# Varying a minibinder against an actinomycete VRR-NUC domain protein

The target is a VRR-NUC domain-containing protein from Actinomycetes.

Target sequence: MTEEQFRRHVRKIAALRGWTLAYHTHNSQRSDAGWPDEVYGHPKTRRTIFAEFKSNTGRLRPEQRDWLRHLAACGFETALWRPKDLDLIVTVLAPNGPRAQLPEHF

Starting minibinder: KKEEKIIYNPMDDFILIGKDFKSKEEAKKIAKKFIEEKYGKKYADTLKLTEKLLIENNSEISGESLIILILTFEYKDKDGKIKEIDVFSEKIIN

This is the structural model for those sequences.
Amino acid sequence: MTEEQFRRHVRKIAALRGWTLAYHTHNSQRSDAGWPDEVYGHPKTRRTIFAEFKSNTGRLRPEQRDWLRHLAACGFETALWRPKDLDLIVTVLAPNGPRAQLPEHF
Amino acid sequence: KKEEKIIYNPMDDFILIGKDFKSKEEAKKIAKKFIEEKYGKKYADTLKLTEKLLIENNSEISGESLIILILTFEYKDKDGKIKEIDVFSEKIIN
Repeated sequence: MTEEQFRRHVRKIAALRGWTLAYHTHNSQRSDAGWPDEVYGHPKTRRTIFAEFKSNTGRLRPEQRDWLRHLAACGFETALWRPKDLDLIVTVLAPNGPRAQLPEHF
Repeated sequence: KKEEKIIYNPMDDFILIGKDFKSKEEAKKIAKKFIEEKYGKKYADTLKLTEKLLIENNSEISGESLIILILTFEYKDKDGKIKEIDVFSEKIIN
């Protein structure tokens, strides 16, 4: 599954669960290097998730890691999502779902 | 009784229709009717099934047992661009 195909699947799951897409970076030259791919908002629960998408084998660039770590340190829900994580993603996107988290030892 | 759900995100190129269906043919009729009513028969006639996504999620963390089936159809808009319309069925089991 390509990163693009996976991202579109998650967008659909998020939408049907009430999450809105607040921002998607289309041009990396107009944003700081490594800024997360998408920001999801859920107005009813007042949750915001910053998400980076990768294929199962895609490598995370250092600047992407730095942005995710910084946003998590600021208290935001942040995620690095791969196709193998789909069950966890659906769980996180549930109305009473747990917070999105970065992998352990990130 | 479950009503038809229509989710349209103007930032995305897809439309999601929540409605139960018993076959791919029934789902296609649902999507085709929506596109015909909204945009016209010319665009509805370009519909084709391109993807099936089945999600079965049982989460002890959220307490939710969930089955979602999404059938994705592509159609061409007036500018010749490929757009998506999805028909989905959702069942939450406690």

All structures and binding effects described here are computed predictions, not measurements.

## N57H/I85V

With N57H/I85V, the binder is predicted to hold the target more tightly. In strand 3, Asn57 hydrogen-bonds to the target's Thr91 and the backbone of Asp87, and rests against Val90. His57 still bonds to Asp87, while its ring lies against all three. Position 85 makes no lasting contact either way, so histidine is the likelier contributor, though it is not tested alone. This variant becomes the reference.

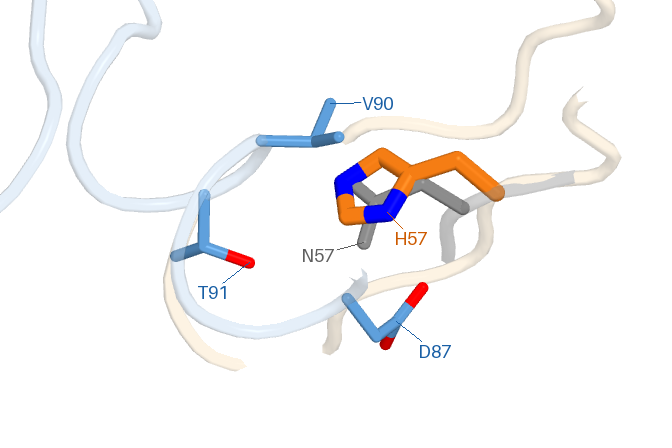
N57H beside the target's Asp87, Val90 and Thr91, with the old side chain gray, the new one orange and target residues blue. The close-ups each come from a single predicted structure, whose polar contacts are dashed; only those that persist from model to model count as bonds in the text.

## E64M/E90F

The model says E64M/E90F weakens the interface. Glu64, in strand 4, forms a salt bridge with the target's Arg17 that neutral methionine cannot replace. In strand 5, Phe90 settles against the target's Leu16 and Arg17, which Glu90 only grazes in the reference. The added packing apparently fails to pay for the lost charge pair, and neither substitution is kept.

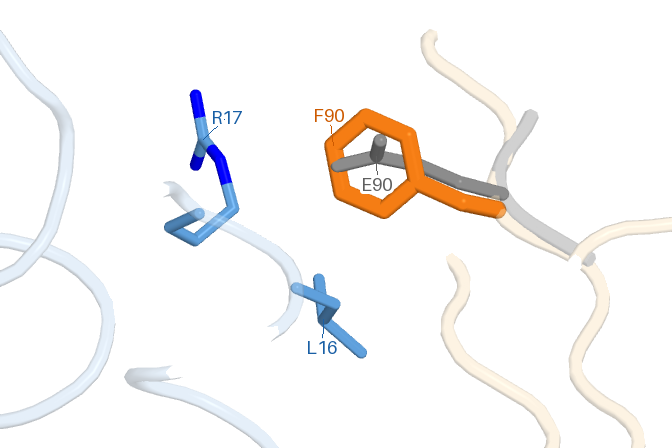
E90F with the target's Leu16 and Arg17.

## F14A/E51K/E64R

When F14A/E51K/E64R is modeled, the complex is destabilized. Alanine gives up the contacts of Phe14, in strand 2, with the target's Arg11, Lys12 and Ala15. Lys51, in strand 3, loses the glutamate's hydrogen bond to the target's His9 and brings positive charge near Arg8, while Arg64 abandons the bridge to Arg17. The binder shifts, plausibly because two acids facing a basic surface have become bases. The reference stands.

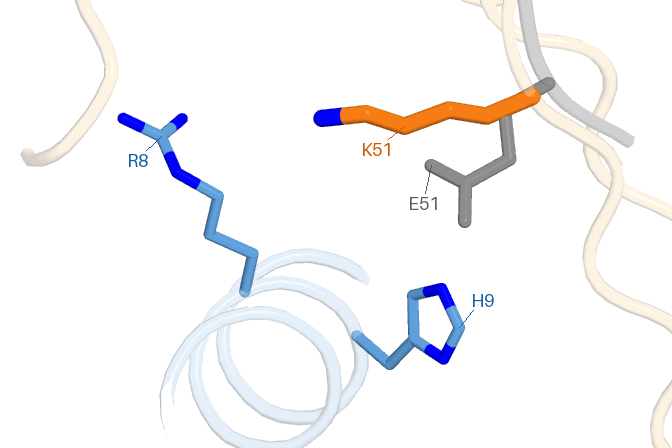
E51K with the target's Arg8 and His9.

## D12S/F14H/E84R

Predicted engagement of the target wanes with D12S/F14H/E84R. The binder's loop residue Asp12 pairs with the target's Arg11, and Glu84, in strand 5, with Arg8 and Lys12. Neither replacement holds a contact. His14 retains only the Lys12 part of the phenylalanine's footprint. The missing salt bridges are the likely cost, and the variant is dropped.

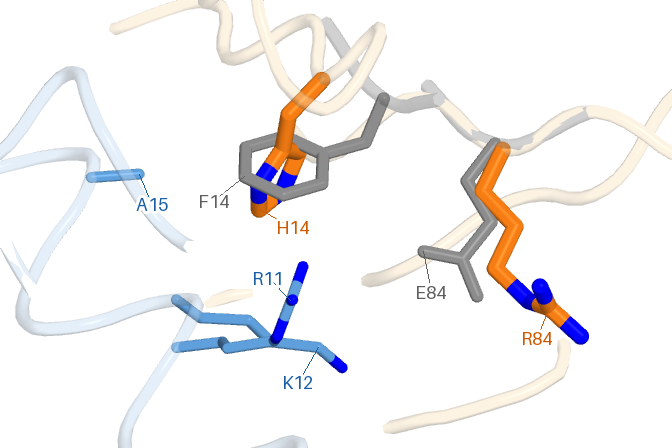
F14H and E84R with the target's Arg11, Lys12 and Ala15, the old binder superposed on the new pose.

## I7V/L16I/L66K

For I7V/L16I/L66K, the computed verdict is unfavorable. Val7, in strand 1, keeps the isoleucine's contacts with the target's Ala15 and Leu16. The binder's Ile16, in strand 2, still meets the target's Lys12 and Leu16 but no longer Ala15. Lys66 puts a positive charge near the target's Arg17, which leucine only brushes. Repulsion and thinner packing could both contribute, and the reference is unchanged.

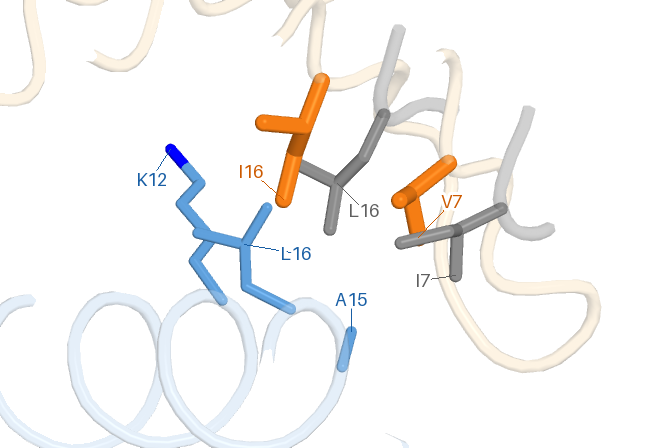
L16I and I7V with the target's Lys12, Ala15 and Leu16.

## M11D/F14H/F88A

With M11D/F14H/F88A, the binder is expected to bind more tightly. Met11, in a loop, has no stable partner, whereas Asp11 forms a salt bridge with the target's Arg11. His14 only skims the target's Lys12, and Ala88, in strand 5, still touches the target's Leu16 without the ring. The binder's Glu51 also gains a bridge to Lys12.

Better charge pairing is a reasonable explanation, though no substitution is isolated. Since F14H also occurs in the weaker D12S/F14H/E84R variant, its own effect is unclear. All three are carried into the new reference.

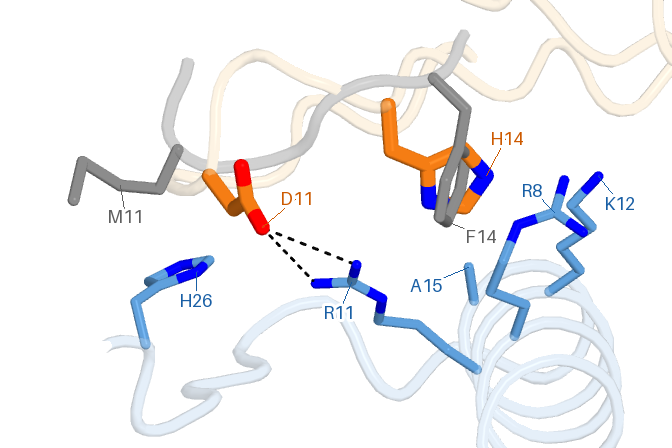
M11D and F14H with the target's Arg8, Arg11, Lys12, Ala15 and His26.

## E51D/E64D

The model says E51D/E64D greatly weakens the interface. Glu51 now bridges the target's Arg8 and Lys12 and hydrogen-bonds to His9, while Glu64 pairs with Arg17. The aspartates hold none of these contacts. They keep the charge but are one methylene shorter, which suggests that reach matters too. The glutamates stay.

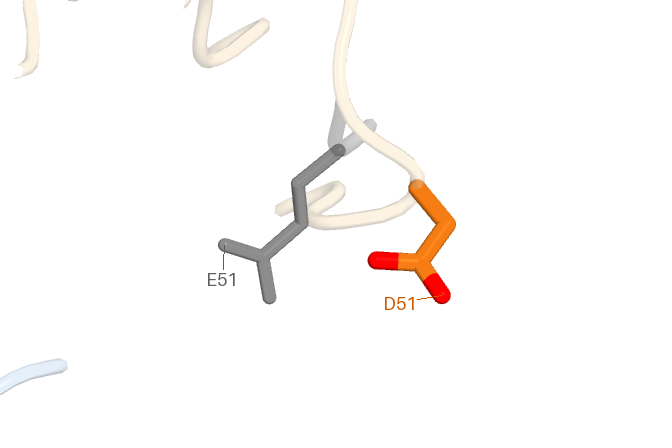
E51D, with the old binder superposed on the new pose and no target residue near enough to draw.

## L66F/A88P

Modeling L66F/A88P gives a much less stable complex. Locally, little changes: position 66 still grazes the target's Arg17, and position 88 still touches its Leu16. Yet the binder moves, and its Ile7 leaves the target's Ala15 and Thr20. Proline lacks the amide hydrogen used in strand pairing and may distort the sheet, though Phe66 could share the blame. Both are discarded.

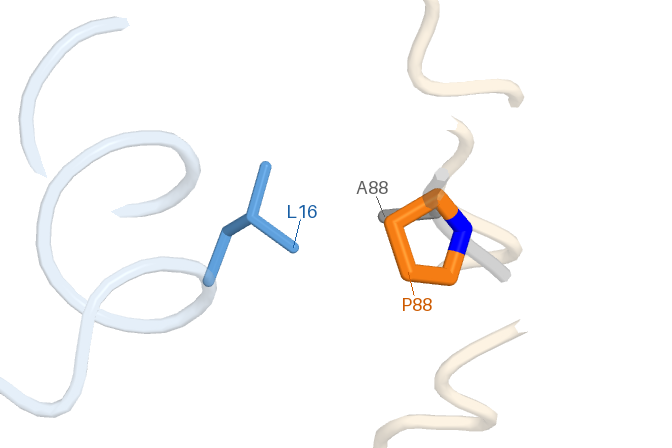
A88P with the target's Leu16.

## D11P/E64D

Predicted engagement falls with D11P/E64D. Pro11 gives up the salt bridge to the target's Arg11, and Asp64 again fails to pair with Arg17. The loss is smaller than with E51D/E64D, hinting that shortening Glu51 costs more than removing Asp11. The reference is retained.

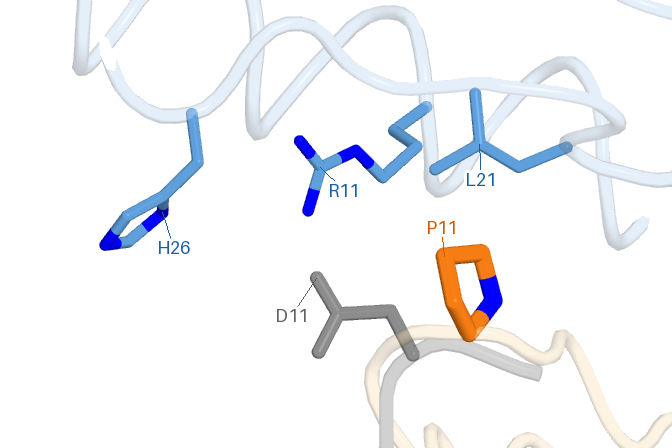
D11P with the target's Arg11, Leu21 and His26.

## D11Y/E51Q/D86Y

The modeled verdict on D11Y/E51Q/D86Y is unfavorable. Tyr11 exchanges the bridge to the target's Arg11 for glancing contact with Tyr23 and His26. Gln51 keeps only a hydrogen bond to the target's Lys12. In strand 5, Tyr86 lies against that lysine as Asp86 does, but without the salt bridge, and the binder's Glu84 loses its bridge there too. Neutral groups seem poor substitutes for these acids, and none is adopted.

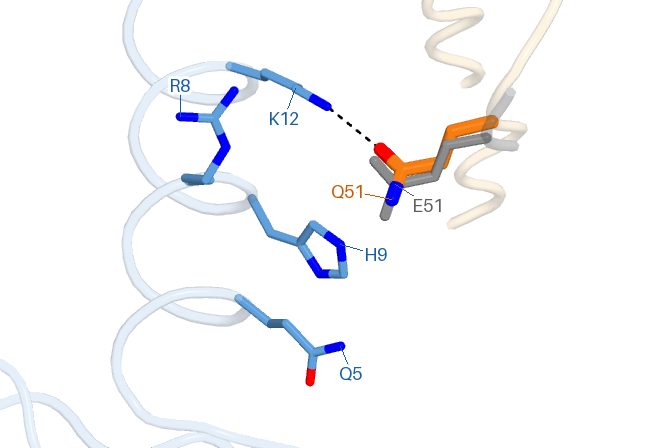
E51Q with the target's Gln5, Arg8, His9 and Lys12.

## H14N/L53M/E90K

With H14N/L53M/E90K, predicted binding is about as tight as before. Position 14 remains peripheral. In strand 3, Met53 extends the leucine's contact with the target's His9 to Lys12 and Ile13. Lys90 replaces the salt bridge that Glu90 makes to the target's Arg17 in this reference with a like-charge approach. Gain and loss may cancel, or Glu90 may simply matter little. The reference stays.

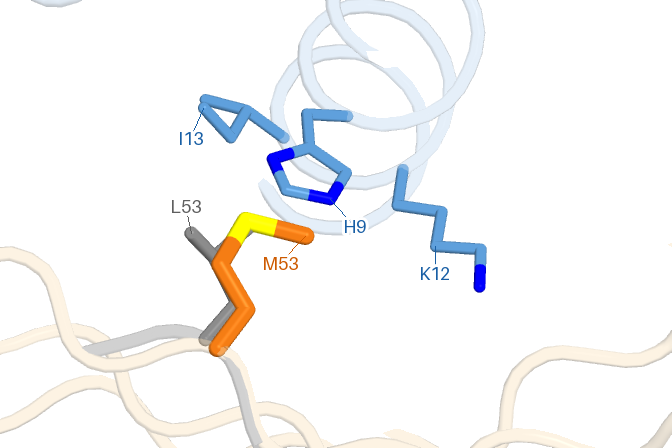
L53M with the target's His9, Lys12 and Ile13.

## E51Q/S59Q

The model has E51Q/S59Q weakening the interface. Gln51 hydrogen-bonds to the target's His9 and Lys12 but cannot form salt bridges. Ser59, in strand 3, nestles against the target's Thr91 and hydrogen-bonds to it, whereas the longer glutamine finds no lasting partner. The binder's nearby Ile61 also loses the target's Thr91 and Pro98. Either site could explain the decline, and the variant is set aside.

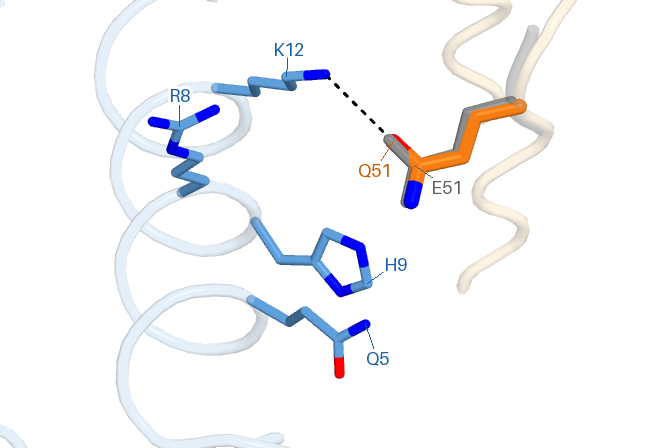
E51Q alongside the target's Gln5, Arg8, His9 and Lys12.

## N9F/E51Q/I61L

When N9F/E51Q/I61L is modeled, the complex loses stability. Phe9, in strand 1, lies against the target's Arg11 and Ala15, where asparagine makes little contact. However, Gln51 now only brushes the target's His9 and Lys12, and Leu61, in a loop, keeps Thr91 but loses Pro98. Three weaker variants share E51Q, which implicates the missing charge without proving it. The reference holds.

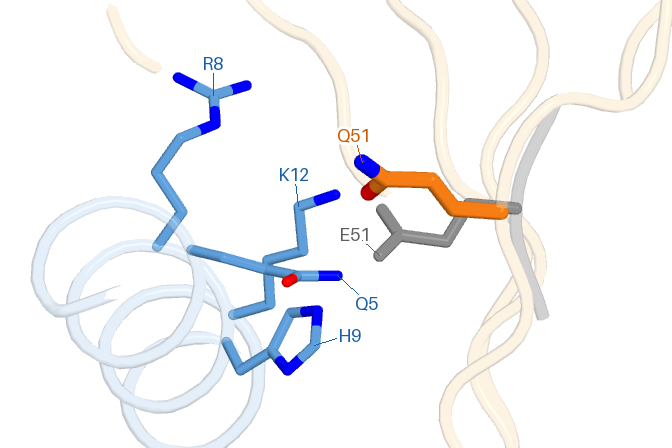
E51Q near the target's Gln5, Arg8, His9 and Lys12.

## E51W/I68Y

Computed engagement drops sharply with E51W/I68Y. Trp51 leans on the target's His9 but forfeits the glutamate's polar network. In strand 4, where Ile68 makes only light contact, Tyr68 meets the target's Ile13, Leu16 and Arg17 and hydrogen-bonds to the arginine. Binder residues Ile7, Ile61 and Ile70 each lose a contact, so the rings may disturb the wider fit. Neither is kept.

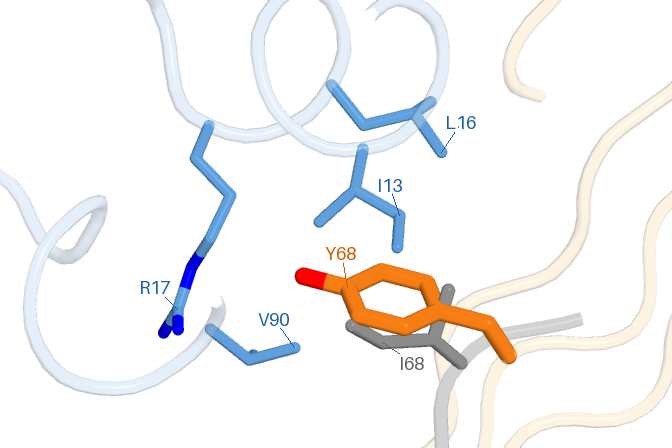
I68Y with the target's Ile13, Leu16, Arg17 and Val90.

## I7L/L53K/I55D

For I7L/L53K/I55D, the prediction is strongly unfavorable. Leu7 trades packing against the target's Ala15 and Thr20 for a backbone hydrogen bond with Thr20. Lys53 still touches the target's His9 but adds positive charge to a basic neighborhood. Asp55, in strand 3, bonds to His9 and abandons the isoleucine's contacts with the target's Ile13 and Leu86. The binder repositions, perhaps because a carboxylate suits that hydrophobic patch poorly. The reference is unchanged.

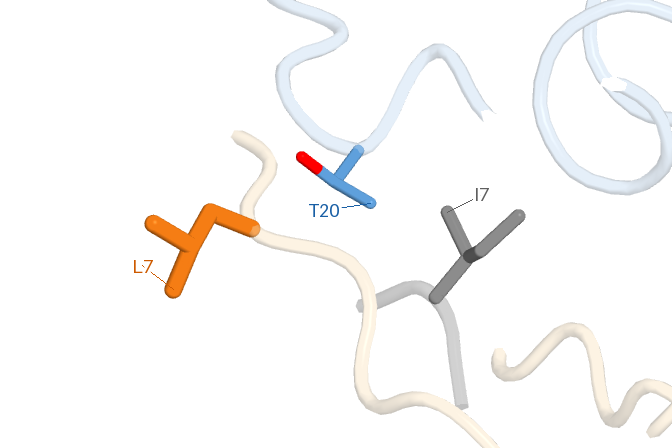
I7L with the target's Thr20, the old binder superposed on the new pose.

## E51I/L66F

With E51I/L66F, the binder is predicted to bind far less tightly. Ile51 holds none of the glutamate's contacts with the target's Arg8, His9 and Lys12. Phe66 now lies against the target's Arg17 and Val90, but the binder's His57 and Ser59 lose their packing with Thr91. Both substitutions are suspects, since each variant carrying Phe66 also fares much worse, and both are dropped.

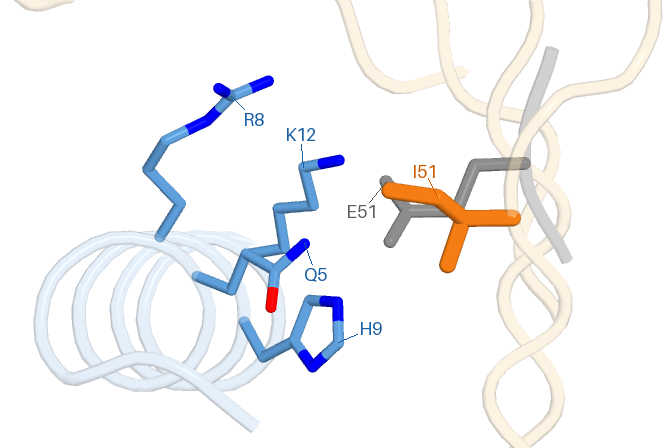
E51I with the target's Gln5, Arg8, His9 and Lys12.

## The final design

The best design overall combines N57H/I85V with M11D/F14H/F88A. It is predicted to bind better than the starting sequence, with a confidently modeled interface.

Final sequence: KKEEKIIYNPDDDHILIGKDFKSKEEAKKIAKKFIEEKYGKKYADTLKLTEKLLIEHNSEISGESLIILILTFEYKDKDGKIKEVDVASEKIIN

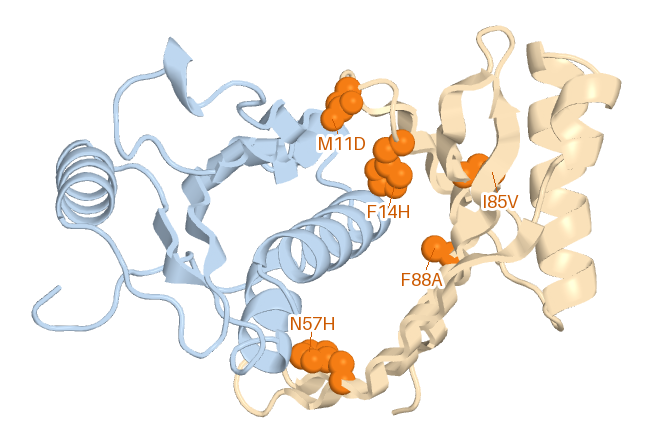
The whole final complex, with the target pale blue, the binder pale orange and side chains that differ from the start as orange spheres.

## What this target wants from a binder

The predictions favor acids facing the target's basic helical surface: Asp11 for Arg11, Glu51 and Glu84 for Arg8 and Lys12, Asp86 for Lys12, and Glu64 for Arg17. Binder positions 51 and 64 appear to need glutamate's length as well as its charge. Every variant altering either is predicted weaker, although always alongside other substitutions.

Aliphatic side chains supply much of the modeled packing. The binder's Ile7 and Leu16 cover the area around the target's Ala15, Ile55 and Ile70 meet Ile13, and Ile61 reaches Pro98. Near the target's Asp87 and Thr91, the favored arrangement is His57 with a small hydroxyl-bearing residue at 59. Binder positions 14 and 88 seem to manage without phenylalanine, and 90 looks less demanding than 64.

The predictions argue against shortening or neutralizing the key acids, adding positive charge at 51, 64, 66 or 84, and placing a charge at 55. Proline at 88 and aromatic rings at 66 or 68 also warrant caution, as they appear only in variants predicted to be much weaker.